# Side-chain changes in a minibinder against a Shimia MaoC/PaaZ domain protein

One arginine stood out in this site. From a strand of the target, it met the starting binder in three ways: nonpolar contact, a backbone hydrogen bond and a salt bridge. The target was a MaoC/PaaZ C-terminal domain-containing protein from an unclassified Shimia, and the binder was an acidic, 76-residue minibinder. Nothing here was measured; every structure and outcome was computed.

Target sequence: MSKAGTVTKLVLQQGVAPAQEAALATLLAELTVAPAPQLAPITSKVLLLGDAALADVRRALRAPLGTHAVQESQSFLNCQDAAIHAGHEVVLHEARTEAAASFRFGLSDAGAQMETRVKFLSATQIREMSPPQFAERMAPPTAAITEVAPLTSDVVARYLALAHDDNPIHTDDVIAKVAGFDGAIVPGMLLCALSEALCRATGGSLQISDVRARFLSAVRVGASVRCIVSPFAGGATQKSRVFVVGVADQIHAIIDVFGAKT

Starting binder: KEYTEEEAEELLLELVERFLERREDDDDDDDEESLYEGNVLILVDNEDVEIYLGDDDGVTIYNYDFEDVAEKVINR

## Step 1: Val59 to Ile

Changing binder Val59 to Ile was predicted to diminish binding sharply. In the fourth strand, valine had rested against target Ala135 and Met138, with a backbone hydrogen bond to Arg137. The variant could not be placed reliably, so crowding by the extra carbon was only a guess. The starting design remained the running best.

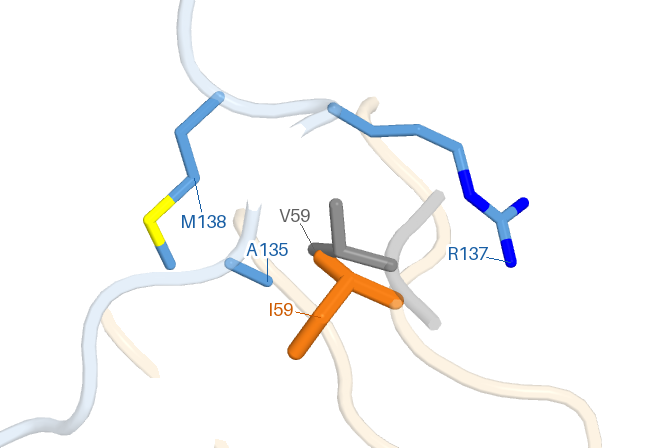
Val59 to Ile, with the old side chain gray, the new one orange, and target Ala135, Arg137 and Met138 blue. Only one of the repeated predictions is pictured each time, with dashes for its possible hydrogen bonds; only those that persist from model to model count as bonds in the text.

## Step 2: Asp30 to Asn and Tyr52 to Phe

With Asp30 changed to Asn and Tyr52 to Phe, predicted affinity was higher, and both were carried forward. In a binder loop, Asn30 still touched target Leu77 and added a hydrogen bond to Arg212. In the third strand, Phe52 stayed against target Met138 but gave up tyrosine's hydrogen bond to Arg241. Neither change could be credited alone.

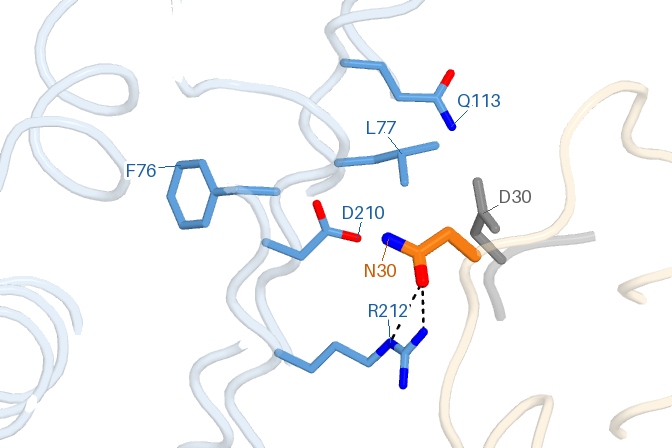
Asp30 to Asn, near target Leu77, Asp210 and Arg212.

## Step 3: Glu32 to Ile

Glu32 to Ile was predicted to boost binding greatly and joined the running best. The glutamate, in the binder's first strand, had a hydrogen bond to target Ser73 and a salt bridge with Arg117. Isoleucine lost both, but kept the backbone bond to Arg117 and lay against Arg212 as well as Ser73 and Arg214. Binder Asp45 also lost its salt bridge with Arg214. Arginine has a hydrocarbon stem, which may explain why a nonpolar side chain suited this charged patch.

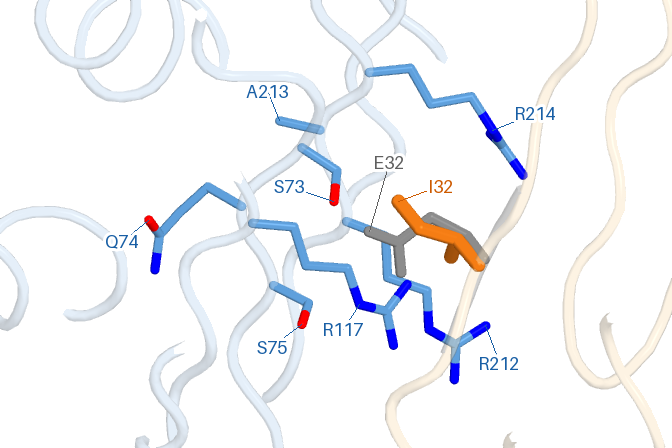
Glu32 to Ile, among target Ser73, Arg117, Arg212 and Arg214.

## Step 4: Glu33 to Ala

Replacing binder Glu33 with Ala gave higher predicted affinity, and the change was kept. The glutamate had sat close to target Glu72, so alanine probably relieved repulsion while preserving the backbone hydrogen bond to Arg214. Elsewhere, binder Asp26 gained a salt bridge with target Arg104, while binder Ile32 lost its bond to Arg117 and Ile61 its contact with Arg137.

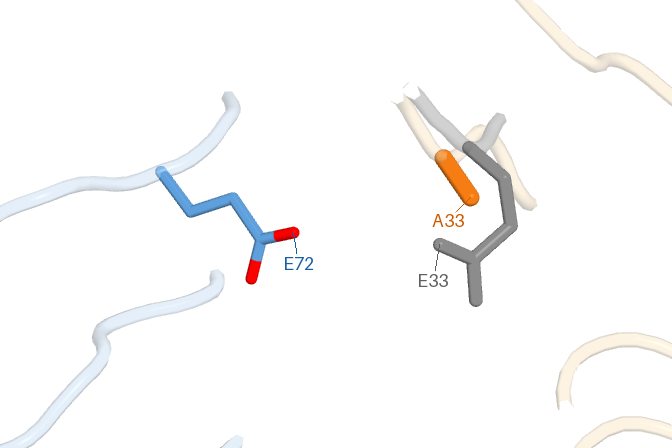
Glu33 to Ala, beside target Glu72.

## Step 5: Asp26 to Gln and Phe52 to Arg

Together, Asp26 to Gln and Phe52 to Arg left predicted affinity far lower, and neither was kept. No dependable bound arrangement emerged. The pair removed the charge that had paired with target Arg104 and replaced the ring on Met138 with a positive group near Arg241. Either could have been responsible.

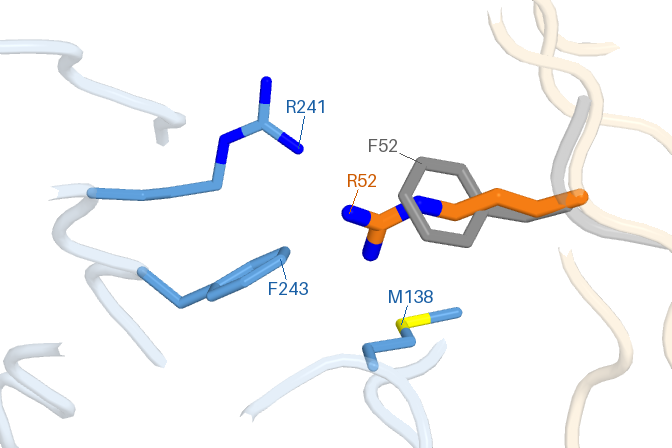
Phe52 to Arg, laid onto the earlier pose, with target Met138, Arg241 and Phe243.

## Step 6: Val44 to Trp

Val44 to Trp, in the binder's second strand, was predicted to diminish binding and was dropped. The backbone hydrogen bond to target Arg214 survived, but the large ring added no contact. Binder Asp45 regained its salt bridge with Arg214, whereas binder Arg22 and Asp26 lost contacts with target Arg117 and Arg104, respectively. The harm may therefore have been indirect.

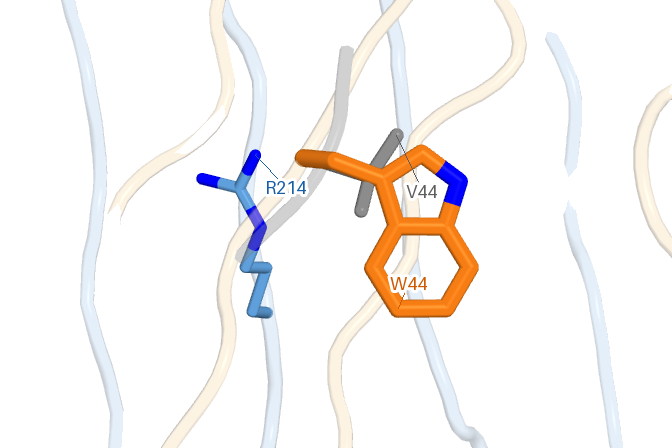
Val44 to Trp, beside target Arg214.

## Step 7: Val59 to Phe

When binder Val59 became Phe, predicted affinity was lower, so valine stayed. The ring still touched target Ala135 and Met138, but packing against Arg137 gave way to a backbone hydrogen bond, and binder Asp26 lost its salt bridge with target Arg104. Taken with the isoleucine result, this suggested that extra bulk was unwelcome here.

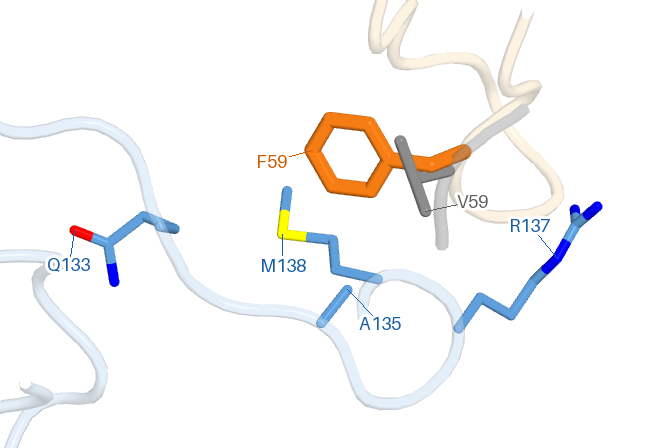
Val59 to Phe, with target Gln133, Ala135, Arg137 and Met138.

## Step 8: Asp26 to Glu

Lengthening Asp26 to Glu, in the binder's first helix, was predicted to boost binding and gave a new running best. The salt bridge moved from target Arg104 to Arg117. Glutamate also touched Ala95, hydrogen-bonded to Ser102 and made a backbone bond with Arg104, as did binder Asp27. The added reach apparently outweighed its closeness to target Glu115 and a lost hydrogen bond between binder Asn30 and target Ser75.

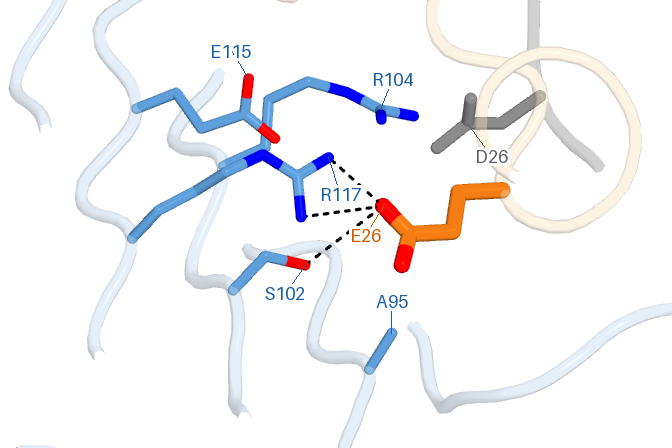
Asp26 to Glu, with the old binder laid onto the new pose, near target Ala95, Ser102, Arg104 and Arg117.

## Step 9: Glu26 to Asp and Leu41 to Ala

Returning Glu26 to Asp while changing Leu41 to Ala made predicted affinity much lower, and both were discarded. The variant had no trustworthy placement. Leucine, in the second strand, had leaned on target Leu216. Earlier designs had docked with Asp26, which cast suspicion on the missing leucine, although that change was never tested alone.

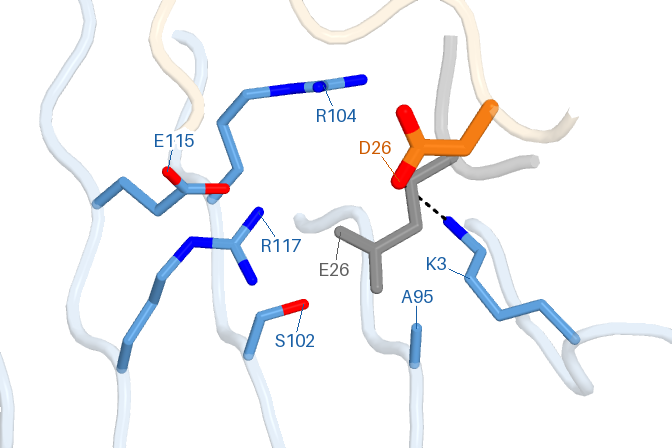
Glu26 to Asp, with target Ala95, Ser102, Arg104 and Arg117.

## Step 10: Asp25 to Glu and Leu43 to Ala

Asp25 to Glu combined with Leu43 to Ala was predicted to diminish binding severely, leaving the running best unchanged. Asp25 had only grazed the target's N-terminus, and glutamate found no lasting partner. Leu43 had lain against target Arg214 and Ile254, whereas alanine merely brushed Arg212. The binder shifted, and its Glu26, Asp27 and Ala33 lost backbone hydrogen bonds. Lost leucine packing was a plausible but unisolated cause.

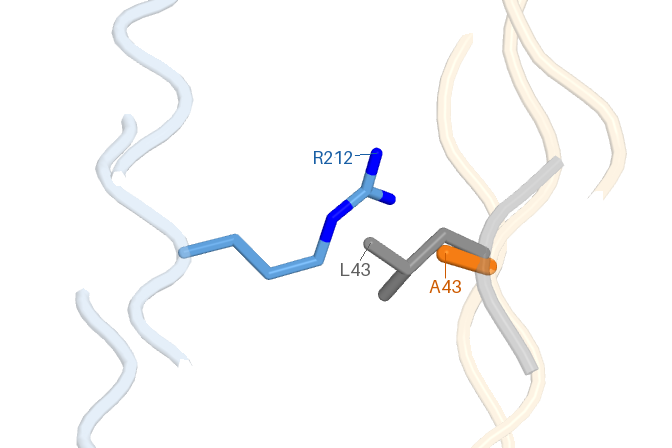
Leu43 to Ala, with the old binder laid onto the new pose, beside target Arg212.

## Step 11: Arg22 to Ala

Trimming binder Arg22 to Ala resulted in far lower predicted affinity, so arginine was retained. Despite their like charges, it had packed against target Arg117. Alanine made no stable contact, and binder Glu26 lost its interactions with target Ala95, Arg104 and Arg117. The arginine may have helped position its helix neighbor.

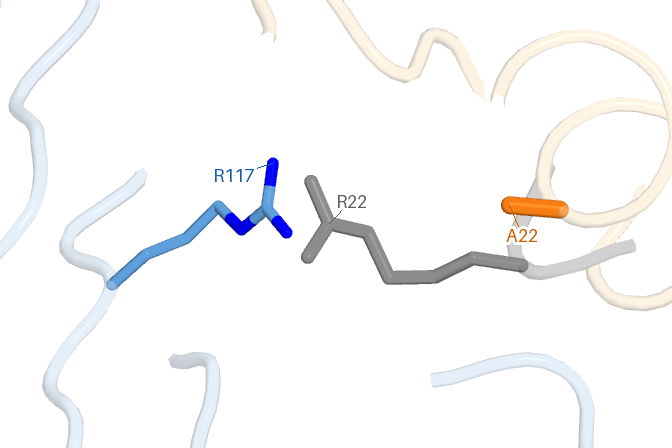
Arg22 to Ala, beside target Arg117.

## Step 12: Phe52 to Asp

Phe52 to Asp was predicted to diminish binding greatly and was rejected. The binder could no longer be placed with confidence. Although target Arg241 offered a possible charge partner, a short acid was probably a poor substitute for the ring against Met138.

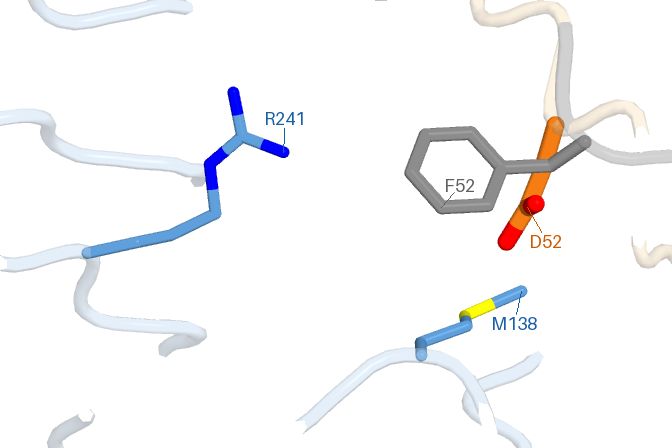
Phe52 to Asp, laid onto the earlier pose, with target Met138 and Arg241.

## Step 13: Phe52 to Met

With Phe52 changed to Met, predicted affinity was essentially unchanged, and the running best kept phenylalanine. Methionine preserved the contact with target Met138, and binder Val59 gained packing against target Arg137. The position seemed to need a sizeable nonpolar group, whether aromatic or not.

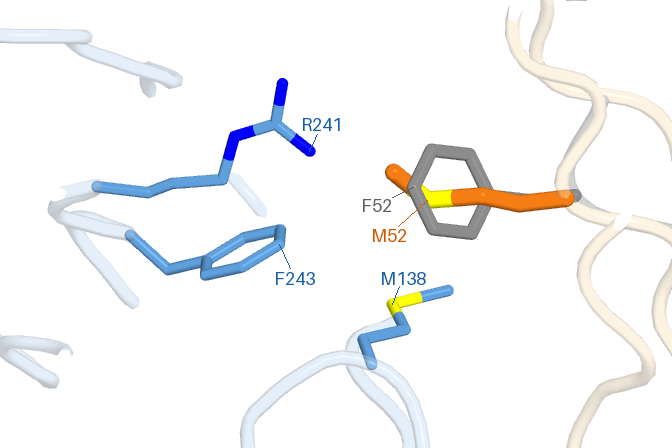
Phe52 to Met, with target Met138, Arg241 and Phe243.

## Step 14: Asp45 to Pro

Swapping binder Asp45 to Pro brought much lower predicted affinity, and the change was set aside. Aspartate had formed a salt bridge with target Arg212; the variant yielded no convincing complex. Proline lacks both the charge and a backbone NH, so it may also have distorted the strand beside binder Val44.

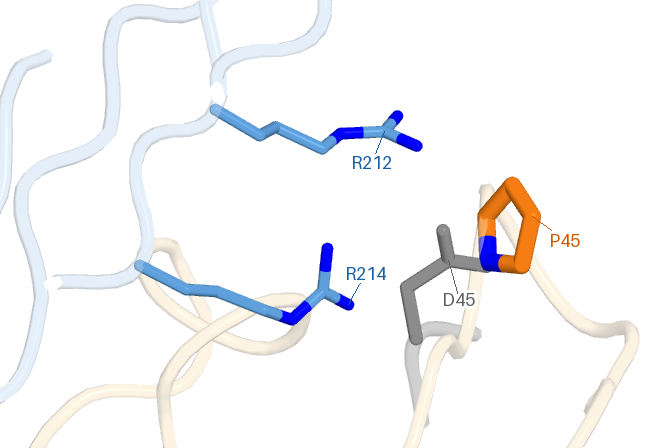
Asp45 to Pro, laid onto the earlier pose, with target Arg212 and Arg214.

## Step 15: Glu50 to Lys

Glu50 to Lys, in the binder's third strand, was predicted to diminish binding steeply and was not adopted. A salt bridge with target Arg241 became a glancing contact between like charges. Binder Asp45 and Asp48 gained salt bridges with target Arg214 and Lys239, but binder Glu26 lost contact with Ala95, and Asp27 and Asp28 each lost an interaction with Arg104. The charge reversal seemed to unsettle the wider interface.

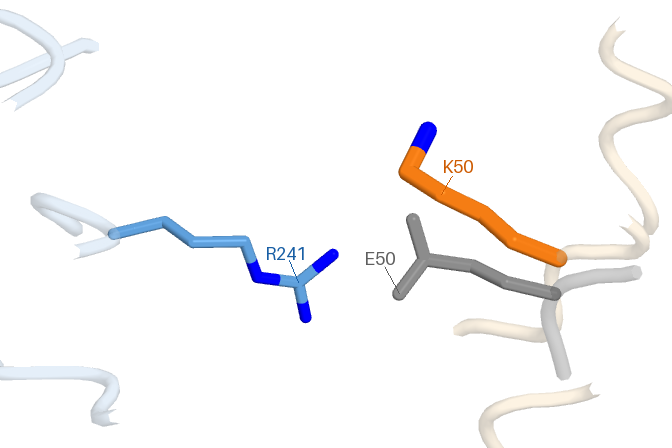
Glu50 to Lys, beside target Arg241.

## Asp26 to Glu, Asp30 to Asn, Glu32 to Ile, Glu33 to Ala and Tyr52 to Phe

The design from step 8 was the best overall. Its modelled interface was confident, and its predicted affinity was far higher than at the start.

Final binder: KEYTEEEAEELLLELVERFLERREDEDDDNDIASLYEGNVLILVDNEDVEIFLGDDDGVTIYNYDFEDVAEKVINR

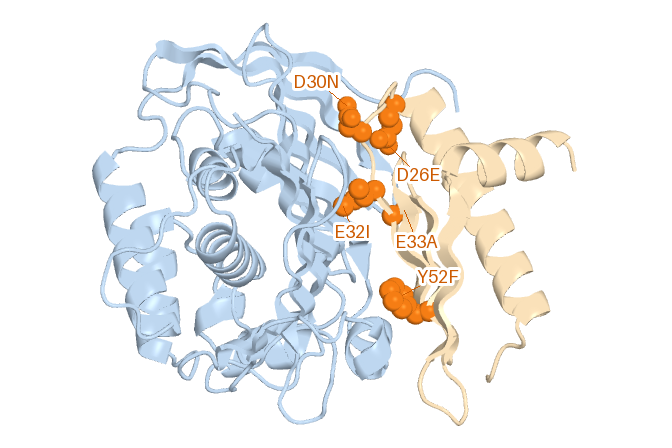
The final complex, with the target pale blue, the binder pale orange and side chains that differ from the start as orange spheres.

The predictions favored nonpolar packing around target Arg214, supplied by binder Ile32 and Leu43 and flanked by backbone hydrogen bonds from Ala33 and Val44. Binder Leu41 added a contact with target Leu216. Against target Met138, they favored Phe or Met at binder position 52 and a compact valine at 59.

They also favored binder acids that reached target arginines: Glu26 to Arg117, Asp45 to Arg212 and Glu50 to Arg241. Binder Arg22 was worth keeping despite its charge. Features to avoid in the binder were an acid at 33 facing target Glu72, extra bulk at 44 or 59, charge at 52, proline at 45, lysine at 50 and, less certainly, shortened side chains at 41 and 43.